Designing an antibody against a Cytophagales response regulator

The antibody covers a mixed surface on its target, a response regulator transcription factor from Cytophagales. Acidic side chains line its helices and loops, with an arginine at one side and a hydrophobic patch of leucine, proline and phenylalanine nearby. None of these binders has been made or assayed; all structures and binding effects are predictions.

Target sequence: MKNILIIEDDRLISSLLNFRLKKDGYHVTMAEDGLTGMDAIDASEPDLIITDVMIPFKTGIEIINHARKVYPKVPIIVLSSLGEEESTVMEAFNLGVSDFVPKPFNPNELAVRVRRLINN

Starting antibody Fv: VH: EVQLVQSGAEVKKPGSSVKVSCKASGGTSTIPGVSWVRQAPGQGLEWMGVIHAKHDVINYAQKFQGRVTITADESTSTAYMELSSLRSEDTAVYYCARAKSPGSRAYPLRYWGQGTLVTVSS VL: NFMLTQPHSVSESPGKTVTISCTRSSGDIADFSVQWYQQRPGSAPTTVIYDNDKRPSGVPDRFSGSIDSSSNSASLTISGLKTEDEADYYCQSLDRINSEWVFGGGTKLTVL

This is the structural model for those sequences.
Amino acid sequence: MKNILIIEDDRLISSLLNFRLKKDGYHVTMAEDGLTGMDAIDASEPDLIITDVMIPFKTGIEIINHARKVYPKVPIIVLSSLGEEESTVMEAFNLGVSDFVPKPFNPNELAVRVRRLINN
Amino acid sequence: EVQLVQSGAEVKKPGSSVKVSCKASGGTSTIPGVSWVRQAPGQGLEWMGVIHAKHDVINYAQKFQGRVTITADESTSTAYMELSSLRSEDTAVYYCARAKSPGSRAYPLRYWGQGTLVTVSS
Amino acid sequence: NFMLTQPHSVSESPGKTVTISCTRSSGDIADFSVQWYQQRPGSAPTTVIYDNDKRPSGVPDRFSGSIDSSSNSASLTISGLKTEDEADYYCQSLDRINSEWVFGGGTKLTVL
């Protein structure tokens, strides 16, 4: 069973993703802030990470950097809002994120992207 | 089981600094975020800040910004909290606490040190 | 920049039920998890509820938590009160804007 880690401070979004991805047969681990997100990366051994860019305690960039140190090849999908700084987006790409998905997003479309990345 | 052992009580003069240590033993090798929480006599809990020792991820409560420094030494599994420019209202018991994942999106402070009394008196 | 307001004290007889409220002054209580901590005199706090309504291993099921969005509050409910439940209780939640954990002012529970 593949494990997906969701680091997202918006409870509606994380609940939606949890429901949708569990329907596809994944195990889902969640964290609501950057501190718990870092702990979850260390402890959960994720096969794919979905993270927001703007989360309490730390930015998604710090999360991505940590994840790349621990799991160099694990796919990372970044959820972004309109109006995100271009420097933040560029830094995420430079750290090798796998996909950058704007909010609002279609959960079914996101699930397709997850399937493609997790099975490669 | 994780145990957090703090340094002993201290008596300080106004204007000085104090550095409290918090050593973890037992449990996993991964060091989750270590928070510092204080409690003045007869008062409630007050969060001061947090460090994720492995990556120098640090956040301070606004009230203590500029006076508090939180550090960690991964090789000794020890976190430190230093509070400078001490005033009498800084008299309190200072706790360290670590979060533990319970399998939910929230990680409660599960492990607490015994507390360190810091008395600031003239 | 929000506060979590708790009653200063509550009391109830052994065997009865008590509810301790925790009202968030701004922002939505439901946005972030609420934790509840118990502190007996002379001791460090321990967790009794996390993520609104979940109990850590070893916490009796007579402890329960809930969220009420209409009053923007969380509640800790203790049924079948025992004298050992006499303690201070603190709620805690997250300040998204300032990246801080915020504690409520605390409630002293007396079991008469």

Numbering runs sequentially along each chain and follows no antibody scheme. Each variant is built on, and compared with, the best design so far, called the baseline.

Problem. Light Phe32 rests against target Asp9, Glu32 and Pro56, while light Ser33 hydrogen-bonds to that glutamate. What's the likely effect of light F32K with light S33K?

Solution. Likely a large loss in binding, so the baseline stays. No reliable bound structure emerges to explain why, but adding positive charge near acids is evidently not enough.

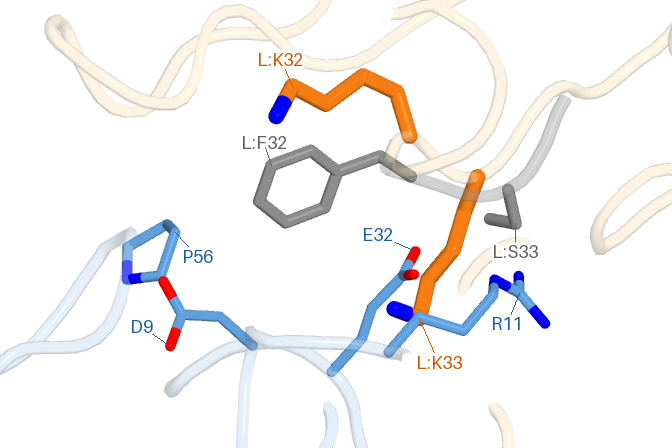
Light F32K and S33K, old side chains gray and new ones orange, are overlaid on the baseline pose with target Asp9, Arg11, Glu32 and Pro56 in blue. In every panel, a dashed line is a polar contact in that particular model; the text goes by what most predictions agree on, which may be fewer bonds.

Problem. Heavy Tyr107, in CDR-H3, lies against target Thr36 and Asp39. Say whether heavy Y107R raises binding.

Solution. It does in the prediction, and this variant becomes the baseline. The arginine contacts target Leu35 and forms a salt bridge with target Asp39, which probably suits that acid better than an aromatic ring. Elsewhere, heavy Lys54 gains a salt bridge to target Asp42 and heavy His55 switches hydrogen-bond partners, while heavy Trp47 and Val50 give up some packing.

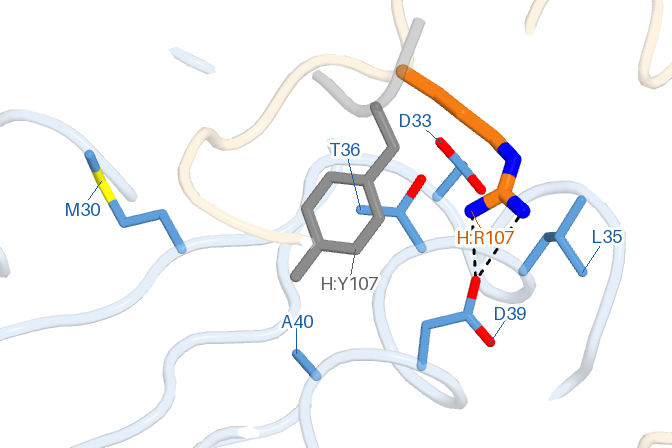
Heavy Y107R is shown with target Leu35, Thr36 and Asp39.

Problem. Heavy Val57 touches target Leu35 and Lys58, and light Trp101 covers target Leu35 and Phe57. So if I introduce heavy V57F and light W101K, does binding go down?

Solution. Yes, predicted binding drops sharply, and neither change stays. The binder's placement becomes uncertain. Crowding by the new ring or a charge on the hydrophobic patch could be responsible.

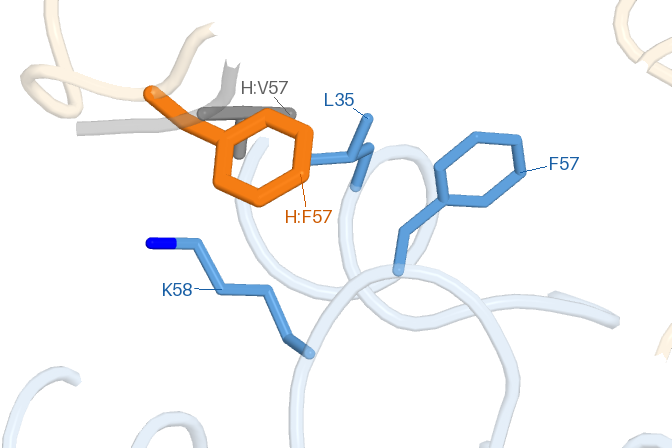
Heavy V57F is shown with target Leu35, Phe57 and Lys58.

Problem. Heavy His55 touches target Met38 and His66 and hydrogen-bonds to target Asp39, Asp42 and Lys58. Light Arg96 pairs with target Asp9 and touches target Pro56. What's the likely effect of heavy H55V with light R96K?

Solution. Likely a large loss, so we drop both. There is no dependable structure to inspect. Valine cannot make histidine's side-chain hydrogen bonds and lysine has less reach than arginine, so either may contribute.

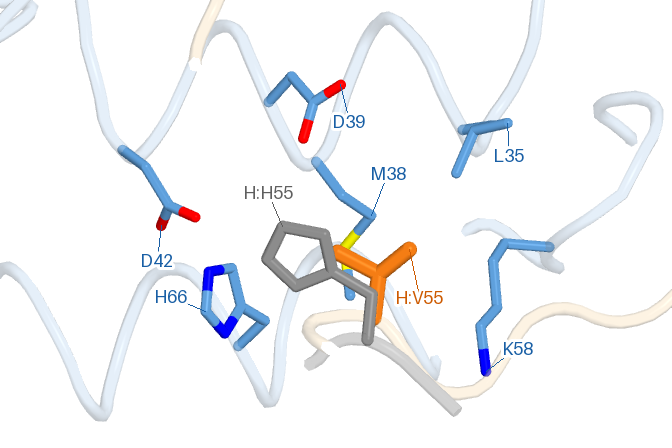
Heavy H55V is overlaid on the baseline pose with target Met38, Asp39, Asp42, Lys58 and His66.

Problem. Return to light Trp101, in CDR-L3, lying over target Leu35 and Phe57. Say whether light W101S alone raises binding.

Solution. It doesn't; it greatly lowers predicted binding, and tryptophan stays. Serine makes no lasting contact, and heavy Trp47 meeting target Phe57 does not compensate. This patch appears to need a large nonpolar partner.

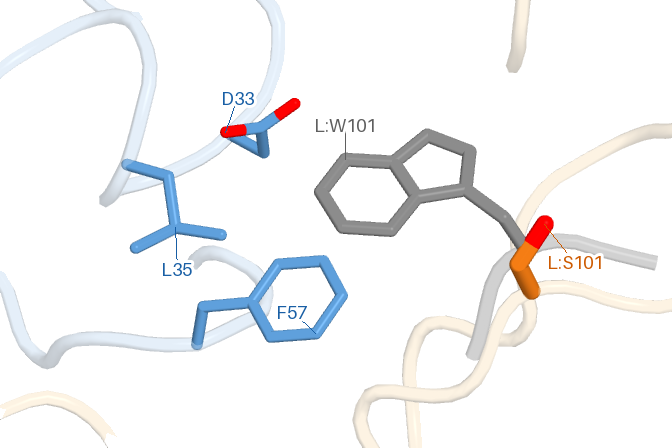
Light W101S is shown with target Asp33, Leu35 and Phe57.

Problem. Light Ser99 sits against target Phe57 and hydrogen-bonds to its backbone. If I introduce light S99L, does binding go down?

Solution. Yes, it is predicted to drop, so we keep serine. Leucine contacts target Pro56 and Phe57, but the hydrogen bond disappears. That bond seems worth more than the extra hydrophobic surface.

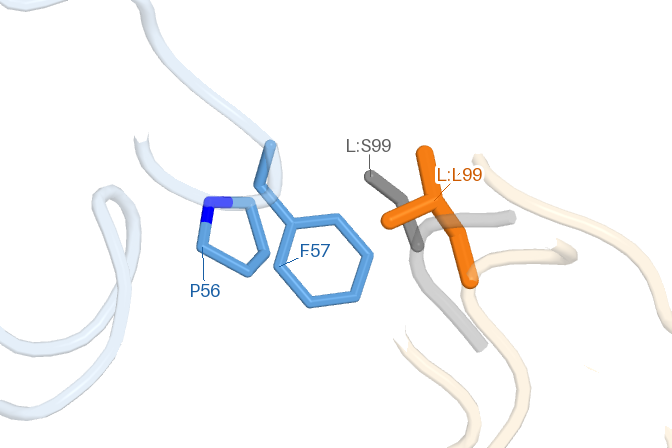
Light S99L is shown with target Pro56 and Phe57.

Problem. Heavy Pro102, in CDR-H3, touches target Asp39 and Ala43, and light Ser33 hydrogen-bonds to target Glu32. What's the likely effect of heavy P102G with light S33Y?

Solution. Likely a large loss, and the baseline stands. Glycine may loosen the loop, or tyrosine may not fit in serine's space, but without a trustworthy bound structure these remain guesses.

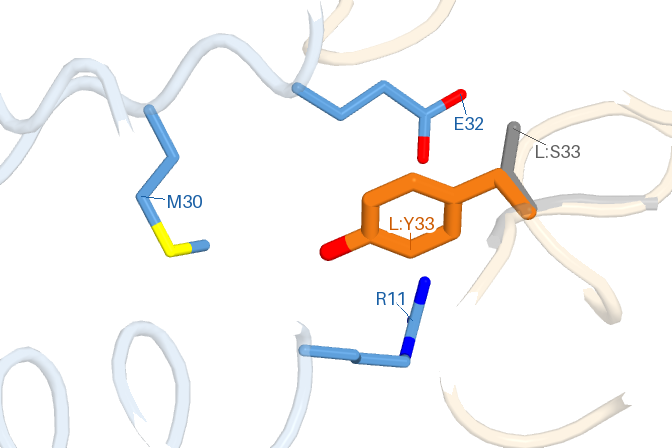
Light S33Y is overlaid on the baseline pose with target Arg11, Met30 and Glu32.

Problem. Now take only heavy Pro102, beside target Asp39 and Ala43. Say whether heavy P102Y raises binding.

Solution. It doesn't; computed binding falls, and proline stays. Despite its size, tyrosine finds no stable contact. The compact proline probably fits this helix better and may also shape its own loop.

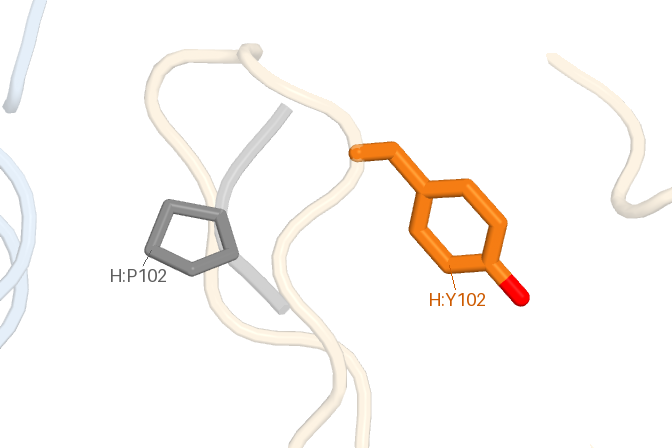
Heavy P102Y is shown with the old binder overlaid on the new pose and no target residue near enough to draw.

Problem. Heavy Asn59 and light Ser99 both touch target Phe57, and the serine also bonds to its backbone. If I introduce heavy N59Q and light S99G, does binding go down?

Solution. Yes, steeply in the prediction, so neither is kept. No convincing placement emerges. Losing the serine hydroxyl is a plausible cause, as with leucine there, but the longer glutamine may share the blame.

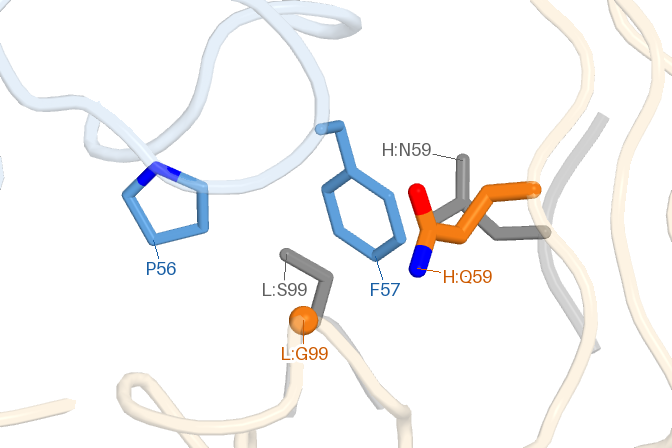
Heavy N59Q and light S99G are shown with target Pro56 and Phe57.

Problem. In CDR-L1, light Asp31 grazes target Asp9 and Arg11, and light Phe32 now rests only on target Asp9. What's the likely effect of light D31S with light F32R?

Solution. Likely a gain in binding, and both changes enter the baseline. Light Ser31 makes a backbone-to-backbone hydrogen bond with target Arg11, while light Arg32 forms a salt bridge with target Asp9 and bonds to its backbone. Light Asp51 and Asn52 add contacts to target Arg11. Heavy Arg105 gains a hydrogen bond to target Ser15 but loses its salt bridge to target Glu32. Removing an acid and adding a base near target Asp9 plausibly improves the charge match, though we cannot divide the credit.

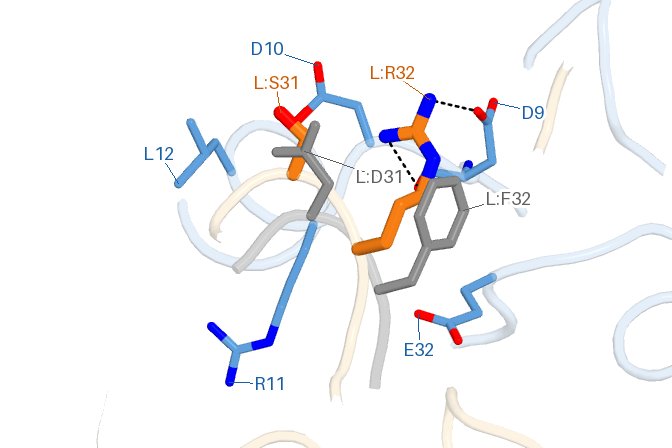
Light D31S and F32R are shown with target Asp9, Asp10, Arg11 and Glu32.

Problem. In this baseline, heavy Pro102 touches target Ala43, and heavy Ser104 brushes target Met30 and Thr36. Say whether heavy P102Y with heavy S104F raises binding.

Solution. It doesn't; the pair lowers predicted binding and is set aside. Tyrosine again finds no lasting partner, and phenylalanine only skims target Met30, Ala31, Glu32 and Thr36. Neither ring seems to find a pocket.

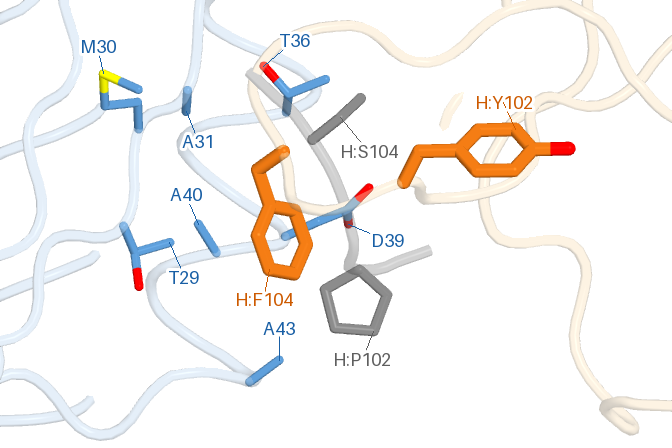
Heavy P102Y and S104F are shown with target Met30, Ala31, Thr36 and Ala43.

Problem. Heavy Arg107 touches target Leu35, hydrogen-bonds to target Thr36 and pairs with target Asp39. If I introduce heavy R107K, does binding go down?

Solution. Yes, modelled binding drops, so arginine stays. Lysine keeps the salt bridge and touches target Thr36, but loses the hydrogen bond and the leucine contact. Arginine's broad, flat end apparently offers more than charge alone.

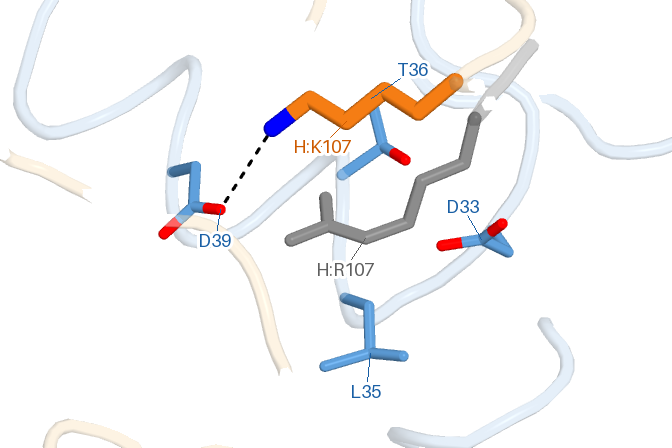
Heavy R107K is shown with target Asp33, Leu35, Thr36 and Asp39.

Problem. Heavy Ser104 only just reaches target Met30 and Thr36. What's the likely effect of heavy S104F by itself?

Solution. Likely a loss, and serine stays. The ring merely grazes target Thr36, while heavy Arg105 loses contact with target Ala31 and light Ser33 loses its backbone bond to target Glu32. The bulk may disturb other contacts while adding little.

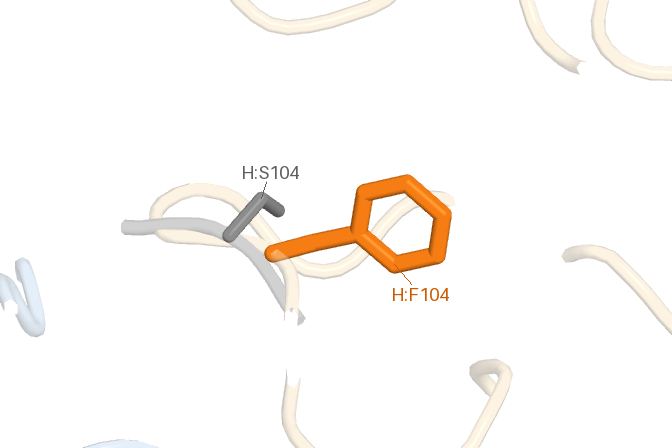
Heavy S104F is shown with no target residue near enough to draw.

Problem. Heavy His52, in CDR-H2, lies against target Leu35 and hydrogen-bonds to target Asp39. Say whether heavy H52F raises binding.

Solution. It doesn't; predicted binding is far lower, and we keep histidine. Phenylalanine touches both residues but cannot make the hydrogen bond, probably leaving the acid poorly satisfied against a nonpolar ring.

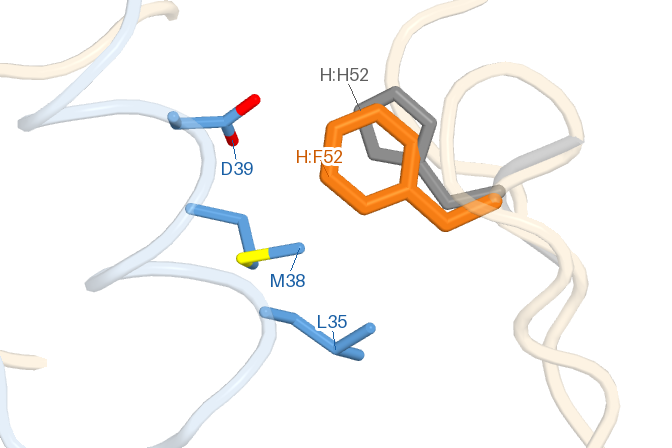
Heavy H52F is shown with target Leu35, Met38 and Asp39.

Problem. Heavy His52 meets target Leu35 and Asp39, and light Trp101 now rests on target Phe57. If I introduce heavy H52F together with light W101F, does binding go down?

Solution. Yes, it is expected to drop sharply, and neither is kept. Heavy Phe52 contacts target Leu35 and Phe57, light Phe101 scarcely reaches the latter, and heavy Arg107 loses its salt bridge to target Asp39. Since heavy H52F is very costly alone, the smaller light-chain ring's share is unclear.

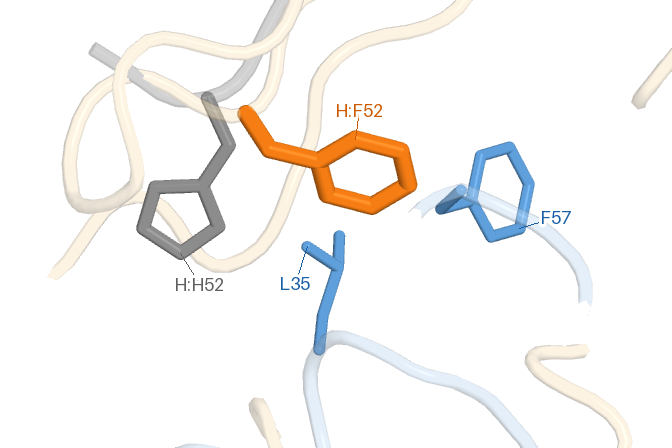
Heavy H52F is shown with target Leu35 and Phe57, the old binder overlaid on the new pose.

Problem. Heavy Ala106, between the arginines at heavy 105 and 107, lightly touches target Glu32. What's the likely effect of heavy A106I?

Solution. Likely a large loss, so alanine stays. Isoleucine presses against target Glu32, but heavy Arg105 loses its packing with target Arg11 and Ala31 and its hydrogen bond to target Ser15. The branched side chain probably displaces its neighbour.

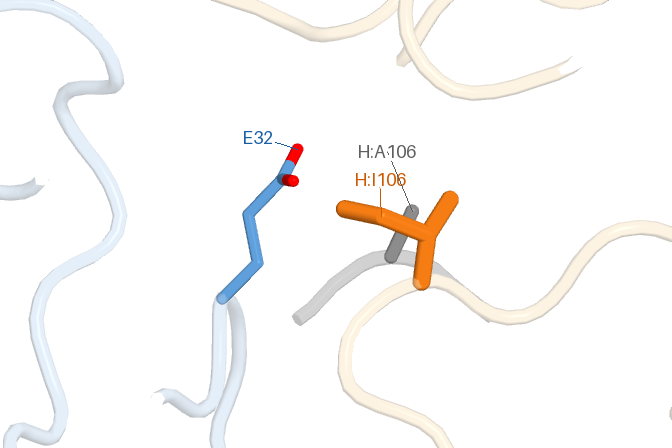
Heavy A106I is shown with target Glu32.

The best design overall carries heavy Y107R, light D31S and light F32R. It is predicted to bind far better than the start, with moderate confidence in the modelled interface.

Final sequence: VH: EVQLVQSGAEVKKPGSSVKVSCKASGGTSTIPGVSWVRQAPGQGLEWMGVIHAKHDVINYAQKFQGRVTITADESTSTAYMELSSLRSEDTAVYYCARAKSPGSRARPLRYWGQGTLVTVSS VL: NFMLTQPHSVSESPGKTVTISCTRSSGDIASRSVQWYQQRPGSAPTTVIYDNDKRPSGVPDRFSGSIDSSSNSASLTISGLKTEDEADYYCQSLDRINSEWVFGGGTKLTVL

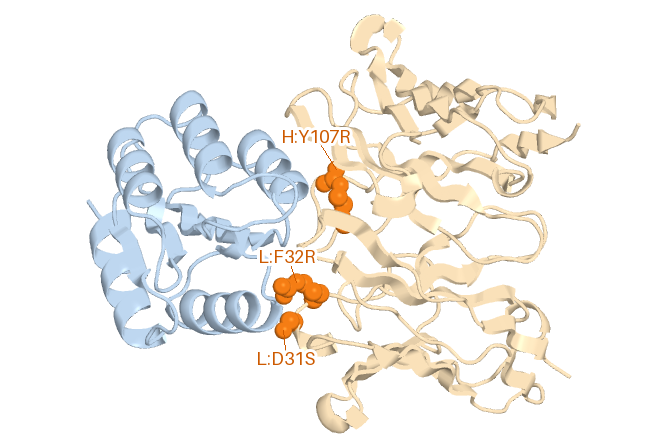
The final complex has the target in pale blue and the binder in pale orange, with side chains that differ from the start as orange spheres.

What, then, does this target want? The predictions favor arginine at heavy 107 and histidine at heavy 52, both engaging target Asp39. Around target Asp9 and Arg11, they favor light Ser31 and Arg32 as a pair, alongside the existing light Arg96. At target Phe57, they favor the large ring of light Trp101 for packing and the small hydroxyl of light Ser99 for a bond to the backbone.

In CDR-H3, they favor compact residues at heavy 102, 104 and 106, which seem to leave heavy Arg105 room to spread across the target. They argue against adding bulk there, trading hydrogen bonds for hydrophobic contact, or assuming that lysine can stand in for arginine.